A minibinder at a strand edge of a cytidylyltransferase

The starting design, a 63-residue minibinder, lays a strand alongside one in its target, 2-C-methyl-D-erythritol 4-phosphate cytidylyltransferase from Chloroflexota. All structures here are predicted, and each ranking is computed from them rather than measured.

Target: MGEIVGAIIVSAGFSTRMKGIEKAIFEMDGVPLVIRTAQVFERNPEVDEIVLVVRNEHLRSLRSVIEEYNFTKIKAICIGGRTRRDSVKIGLETLSSSTWVIVHDGARPMVTNDLIVKGLKMARKTGAATPGLPPKDAIKMVTPKSMVIETLERDSVVSVQTPQTFRREILERAHKEFIGDAVDDAVMVEKIGIQVAVYPGSHTNMKVTTPEDLKFLEVLMKG

Starting design: MSKKKYNYDIVASPEALEKMNKIIIEMGGEPINEKDGFRITDEQYDYFLEYEEKYLKKKKKKQ

Predicted starting complex, target first:
């Protein structure tokens, strides 16, 4: 069996602060952002399989929308776990045939084919790749009391995005061996001693996490 | 093997299945059993949805 590229699109964010209030699904022009994101992966000839990881509350509405769009590469919709890491893990286990795995935030619908393909190309060289951008602002390390410890060298830091691309065995090992929760998959891979390559990200590849972000997205998609 | 209603499987994480079954049991139904690879059928998901609807109506009446 040849190489198979599977994408895990995660849209199962956990609401950690709101008392019983569930995170609403973000939409643009009546289309959930996760569906817009999935369309990019569906249309990419380098991607063979897609798994969506969503909250149970969203699955009913997403199923009807998915039927309208005639997806051919979606192999499963997973109802996610307690954490982003758990959600990625169930997606990875569901993509049992994939040899290359892309993990992407469903809230990043402005991802491009170019960004996906460059990630695959880099991961094929190194085993693990993430897009990144240099920060525009100074970055400070702070104490829990919000006092500055030091300024980090701007040339030595990047702000990472998704899609993050891995050889399957590397990502599996990371999820098995890393202990705790993680903000992304790249940190789990680096903590087990495997180098993660950074390639240029895209300024338009924003993650929508607030209503204000959605307004910015509207401008990007119209312009 | 029976023809699927949809072109994709539904997969429930262990936490998700536990939460679904809690609702089913509270509303008097039999829990969904674990399947190979945590997959649930379209029929099982529809079964859950019927109990979830009852559960949500019960909450509204108590408000």
């Amino acid at each position: 069996m040849g190489e198979i590229v599977g994408a895990i699109i995660v849209s199962a964010g956990f609401s950690t602060r709101m008392k019983g209030i569930e995170k609403a699904i973000f939409e643009m022009d009546g289309v959930p952002l996760v569906i817009r994101t999935a369309q990019v992966f569906e249309r990419n000839p380098e991607v063979d399989e897609i798994v969506l990881v969503v909250r149970n509350e969203h699955l009913r509405s997403l199923r009807s929308v998915i039927e309208e769009y005639n997806f051919t590469k979606i192999k499963a919709i997973c109802i996610g776990g307690r954490t982003r890491r758990d959600s990625v893990k169930i997606g990875l286990e569901t993509l049992s045939s994939s040899t290359w795995v892309i993990v992407h935030d469903g809230a990043r619908p402005m991802v491009t084919n170019d960004l996906i393909v460059k990630g695959l190309k880099m991961a094929r060289k190194t085993g693990a790749a993430t897009p990144g951008l240099p920060p525009k602002d100074a970055i400070k390390m702070v104490t829990p009391k919000s006092m500055v410890i030091e300024t980090l060298e701007r040339d030595s830091v990047v702000s990472v995005q998704t899609p993050q691309t891995f050889r399957r065995e590397i990502l599996e090992r990371a999820h098995k061996e890393f202990i705790g929760d993680a903000v992304d998959d790249a940190v789990m891979v680096e903590k087990i001693g495997i180098q993660v390559a950074v390639y240029p990200g895209s300024h338009t590849n924003m993650k929508v996490t607030t209503p204000e972000d959605l307004k910015f997205l509207e401008v990007l998609m119209k312009g | 093997m029976s023809k699927k209603k949809y072109n994709y499987d539904i997969v429930a994480s262990p936490e998700a299945l536990e939460k679904m079954n809690k609702i089913i049991i509270e509303m008097g139904g039999e829990p969904i059993n674990e399947k190979d690879g945590f997959r649930i059928t379209d029929e099982q998901y529809d079964y859950f949805l019927e109990y979830e609807e009852k559960y949500l109506k019960k909450k509204k009446k108590k408000q």

Binder Asp9, Val11 and Ser13 make backbone hydrogen bonds along target Lys75, Ile77 and Ile79. The binder's second helix faces target Asn56, Leu59, Arg60 and Arg63. Each round makes substitutions in the current lead, initially this design.

The first round tries Y8M. The binder's loop residue Tyr8 rests against target Ile66, Ile74, Lys75 and Ile77. The variant ranks lower. Methionine keeps these neighbours and adds Ala76, but binder Ser13 loses its hydrogen bonds to target Ile79 and Gly80. A flexible chain may anchor the strand less well than a ring.

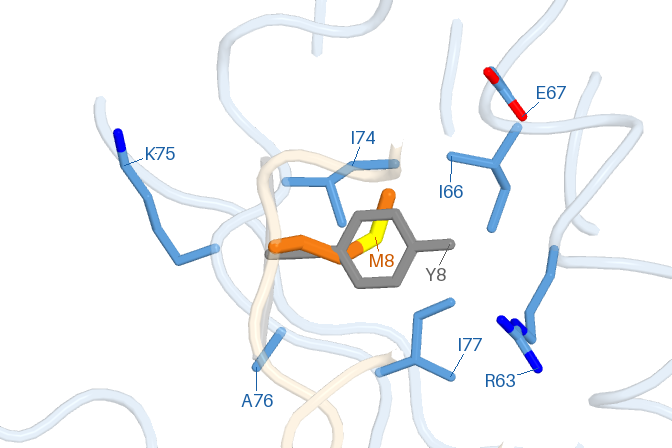
Y8M near target Ile66, Ile74 and Ile77, with the old side chain gray, the new one orange and target residues blue. Each close-up shows one of several predicted models, with close polar atoms joined by dashes; the text goes by what most predictions agree on, which may be fewer bonds.

Next, Y8K, S13Y, A16S and Y45L replace the same tyrosine, the serine bonded to the target backbone, an alanine against target Ile79 and a tyrosine hydrogen-bonded to target Asn56. The design ranks far lower, with no reliable placement. Charge on a hydrophobic patch, crowding or lost hydrogen bonds could each contribute.

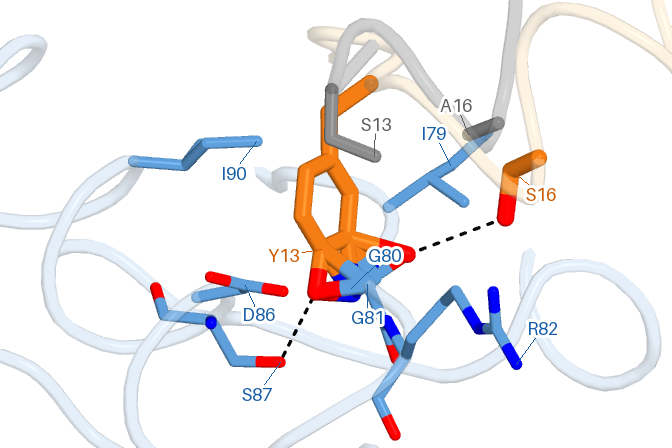
S13Y and A16S beside target Ile79, Gly80 and Gly81.

Round three combines Y6W, I10L and L49R. Tyr6 lies against target Arg63 and Glu67, Ile10 grazes Leu59, Arg63 and Ile77, and Leu49 brushes Arg60. Together they rank lower. Tryptophan keeps the tyrosine's partners, leucine meets Arg63, and arginine gains a hydrogen bond with Arg60 involving backbone. Adjacent positive charges may be unfavorable, but no substitution is isolated.

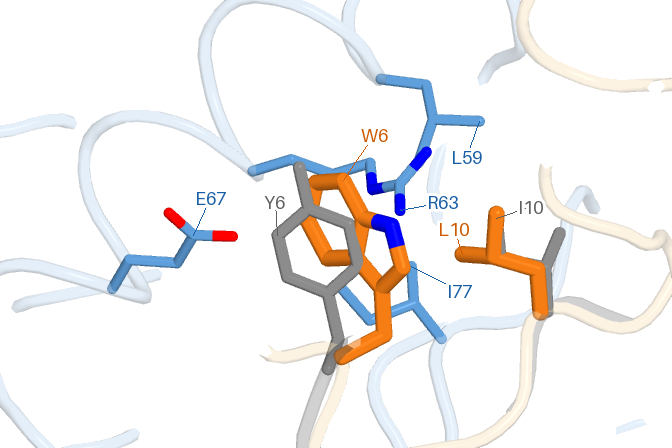
Y6W and I10L with target Leu59, Arg63, Glu67 and Ile77.

K35I alters a loop lysine with no lasting target contact. The ranking holds level. Isoleucine also stays clear of the target, which probably explains the indifference, although binder Ser13 drops a hydrogen bond to target Ile79.

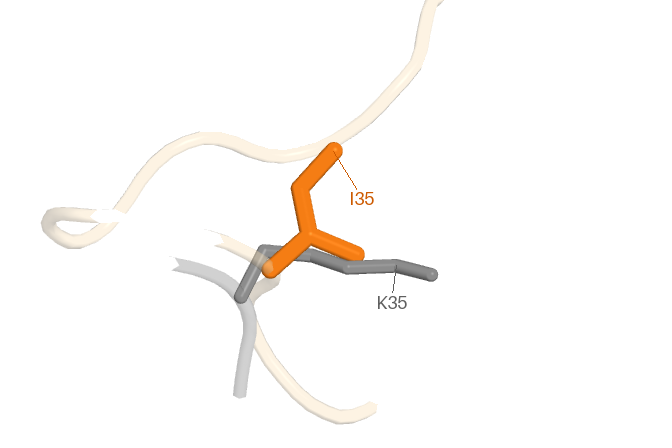
K35I, with no target residue close enough to draw.

In the first helix, M20F replaces a methionine that only skims target Ile79. This one ranks lower. The ring gets no closer, while binder Ile10 gains contact with target Leu59 and binder Glu52 loses its hydrogen bond to target Asn56. The added bulk may shift the binder slightly.

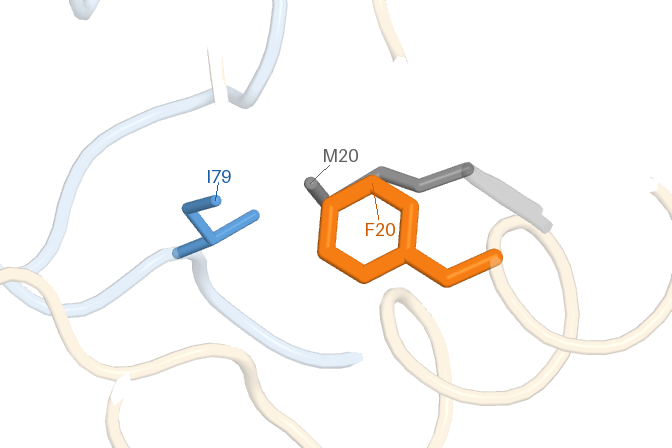
M20F and target Ile79.

Round six brings Y8F, E15Q, E43D and E52S. Tyr8 occupies its hydrophobic patch, Glu15 leans on target Arg82, Glu43 has no steady partner, and Glu52 bonds to target Asn56 and Arg60. The combination ranks far lower and yields no trustworthy pose. Removing the Arg60 salt bridge is one plausible cost among several.

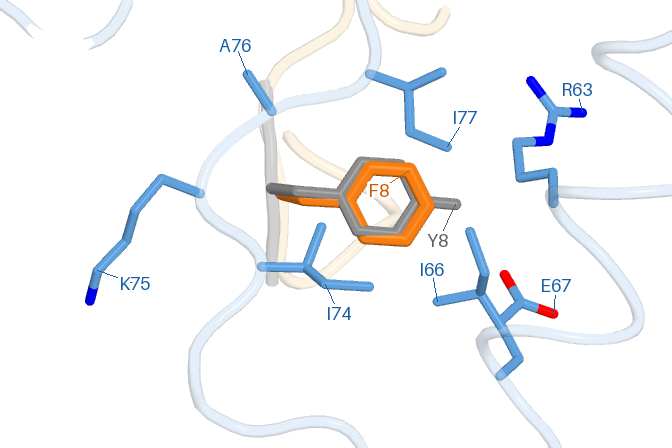
Y8F amid target Ile66, Ile74, Lys75 and Ile77.

A16V enlarges the first-helix alanine that sits against target Ile79. A lower ranking follows. Valine only grazes Ile79. Binder Ile10, Pro14 and Met20 gain contacts, but Val11 leaves target Ile90, and Ser13 and Tyr45 each lose hydrogen bonding. A branched side chain seems too large for this seat.

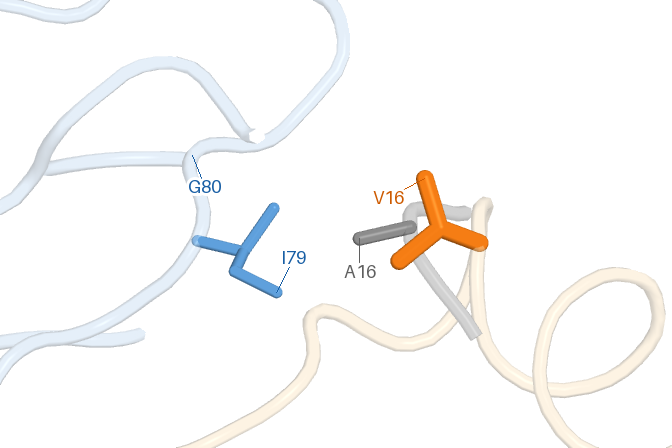
A16V beside target Ile79 and Gly80.

L49T changes the second-helix leucine that brushes target Arg60. It ranks about the same. Threonine meets Arg60 more fully and binder Glu53 forms a salt bridge with it, perhaps offsetting the lost hydrogen bond between binder Tyr45 and target Asn56.

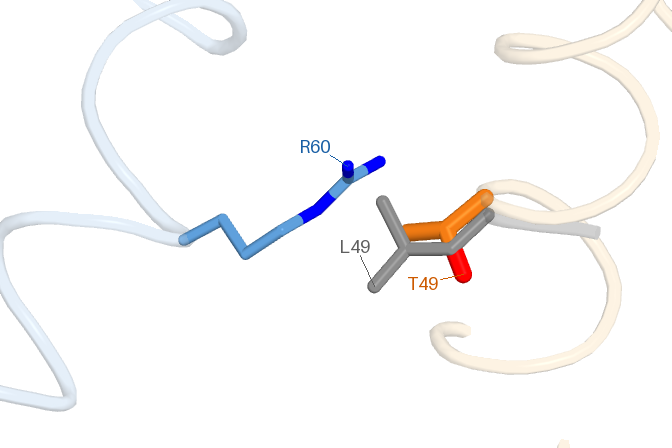
L49T and target Arg60.

Round nine makes Y8F alone, removing the hydroxyl from the ring beside target Ile66, Ile74, Lys75 and Ile77. The variant ranks higher and becomes the current lead. Phenylalanine keeps those contacts and adds Arg63, while binder Lys4 reaches target Glu67. This largely hydrophobic patch apparently prefers a ring without a polar tip.

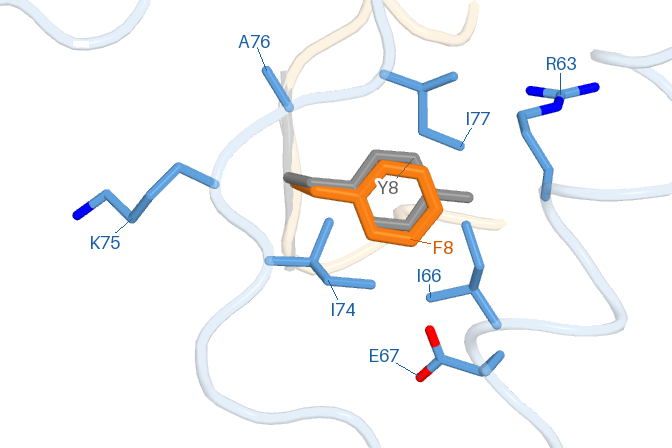
Y8F with target Arg63, Ile66, Ile74 and Ile77.

A12P, E15Q, N33K and F38K follow. Ala12, in the strand, lightly touches target Ile79, Glu15 lies against Arg82, and the loop residues Asn33 and Phe38 have no regular partners. Ranking higher, the set is carried forward. Proline settles against Ile79, glutamine touches Gly81 and Arg82, Lys38 approaches target Glu93, and Lys33 remains free. Binder Lys4 and Phe8 give up contact with Glu67 and Lys75, respectively. Proline may stiffen the strand's end, though the credit cannot be divided.

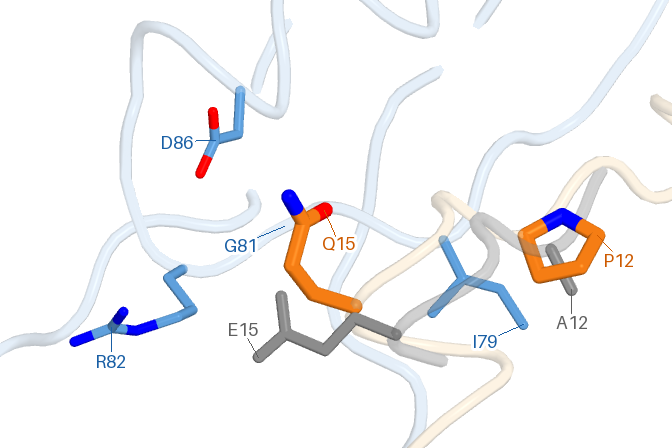
E15Q and A12P near target Ile79, Gly81 and Arg82.

Round eleven tries Q15S, F48Y and K61A. Gln15 touches target Gly81 and Arg82, Phe48 rests on Asn56, and Lys61 has no steady contact. The ranking barely moves, so the current lead stays. Serine hydrogen-bonds to the Arg82 backbone and tyrosine to Asn56, but binder Glu52 releases Asn56 and Phe8 leaves target Ile74. Gains and losses may cancel.

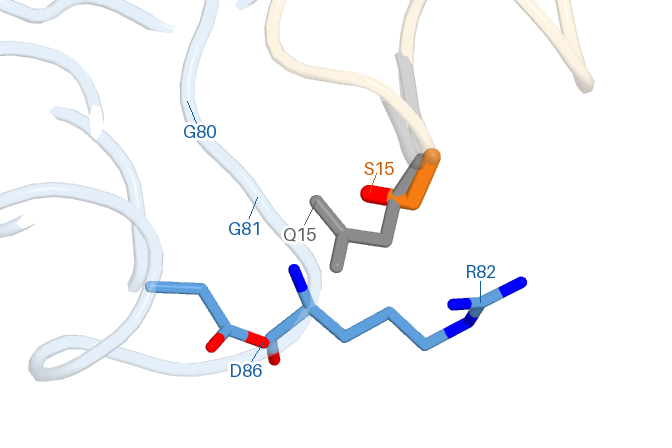
Q15S beside target Gly81 and Arg82.

K5H, V11I, M20D and F48R come next. Lys5 and Met20 skim target Glu67 and Ile79, Val11 pairs with the target strand and touches Cys78 and Ile90, and Phe48 rests on Asn56. The result ranks far lower, without a dependable model of the complex. Crowding at the strand or charges replacing hydrophobic residues could be responsible.

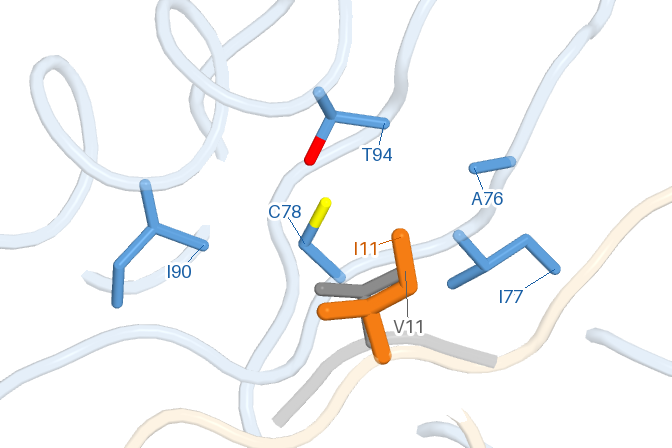
V11I among target Ile77, Cys78 and Ile90.

Round thirteen pairs Q15S and F48Y, at the contacts with target Arg82 and Asn56, with E34P, at a loop glutamate away from the interface. This design ranks higher and takes over as the current lead. Ser15 touches Arg82, Tyr48 hydrogen-bonds to Asn56, and binder Glu18 gains a salt bridge with Arg82, with the same losses as in round eleven. Only Pro34 and the retained Lys61 distinguish it from that variant, and neither position makes steady contact. Proline may steady the loop, but the contacts do not settle the question.

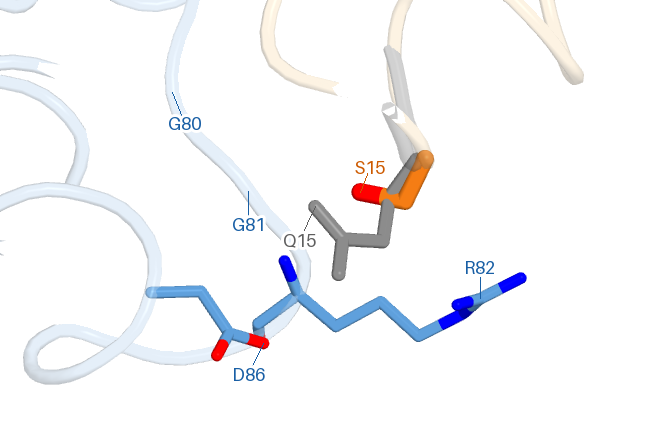
Q15S with target Gly80, Gly81 and Arg82.

I10Q, S13V, E18Q and D46L are then made together. Ile10 grazes target Leu59, Arg63, Ile77 and Ile79, Ser13 bonds to the backbone from Ile79 to Gly81, and Glu18 and Asp46 form salt bridges with Arg82 and Arg63. The variant ranks far lower and cannot be placed with confidence. Losing the hydroxyl and both charges probably removes too much polar recognition.

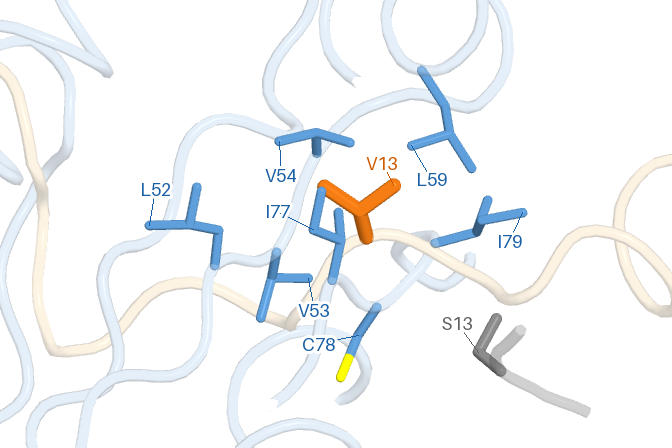
S13V, laid onto the earlier design's pose, near target Ile77, Cys78 and Ile79.

D46Q neutralizes the second-helix aspartate paired with target Arg63. It ranks lower. Glutamine hardly reaches the arginine, and binder Asp9 loses target Ala76, although Phe8 gains Ile74 and Ala76. The negative charge appears to matter here.

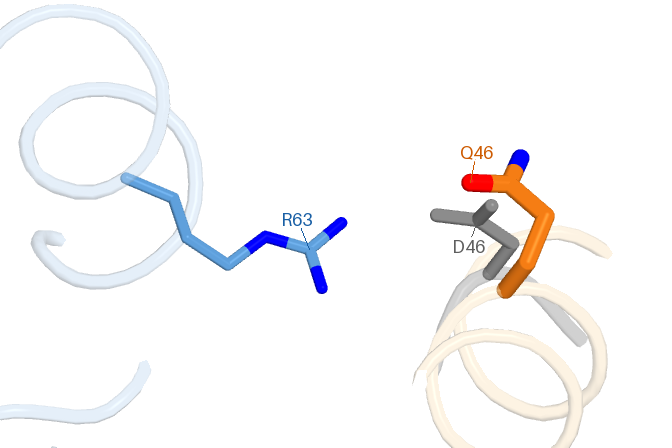
D46Q and target Arg63.

The best design is that of round thirteen, carrying Y8F, A12P, E15S, N33K, E34P, F38K and F48Y. It ranks far higher than the start, with a confidently predicted interface.

Final design: MSKKKYNFDIVPSPSALEKMNKIIIEMGGEPIKPKDGKRITDEQYDYYLEYEEKYLKKKKKKQ

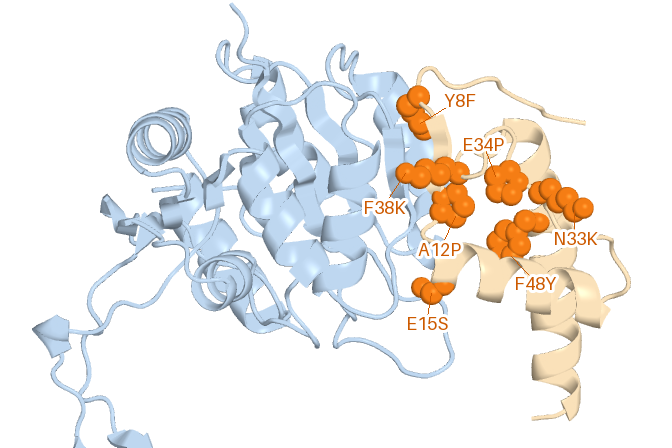
The final complex, with the target pale blue, the binder pale orange and side chains that differ from the start as orange spheres.

The predictions favor a binder whose residues 9 to 13 pair with the target backbone from Lys75 to Gly81, with valine at 11 and serine at 13. Phenylalanine at 8 suits the patch around target Ile66 and Ile77, while Pro12 and a small Ala16 cover Ile79. Acidic side chains meet the target's arginines: Asp42 and Asp46 at Arg63, Glu52 at Arg60 and Glu18 at Arg82. Binder Tyr45 and Tyr48 hydrogen-bond to target Asn56, and binder Lys38 pairs with target Glu93, though these roles are not tested singly. The models disfavor methionine at 8, valine at 16, phenylalanine at 20 and loss of charge at 46, as well as combinations that disturb several anchoring positions at once.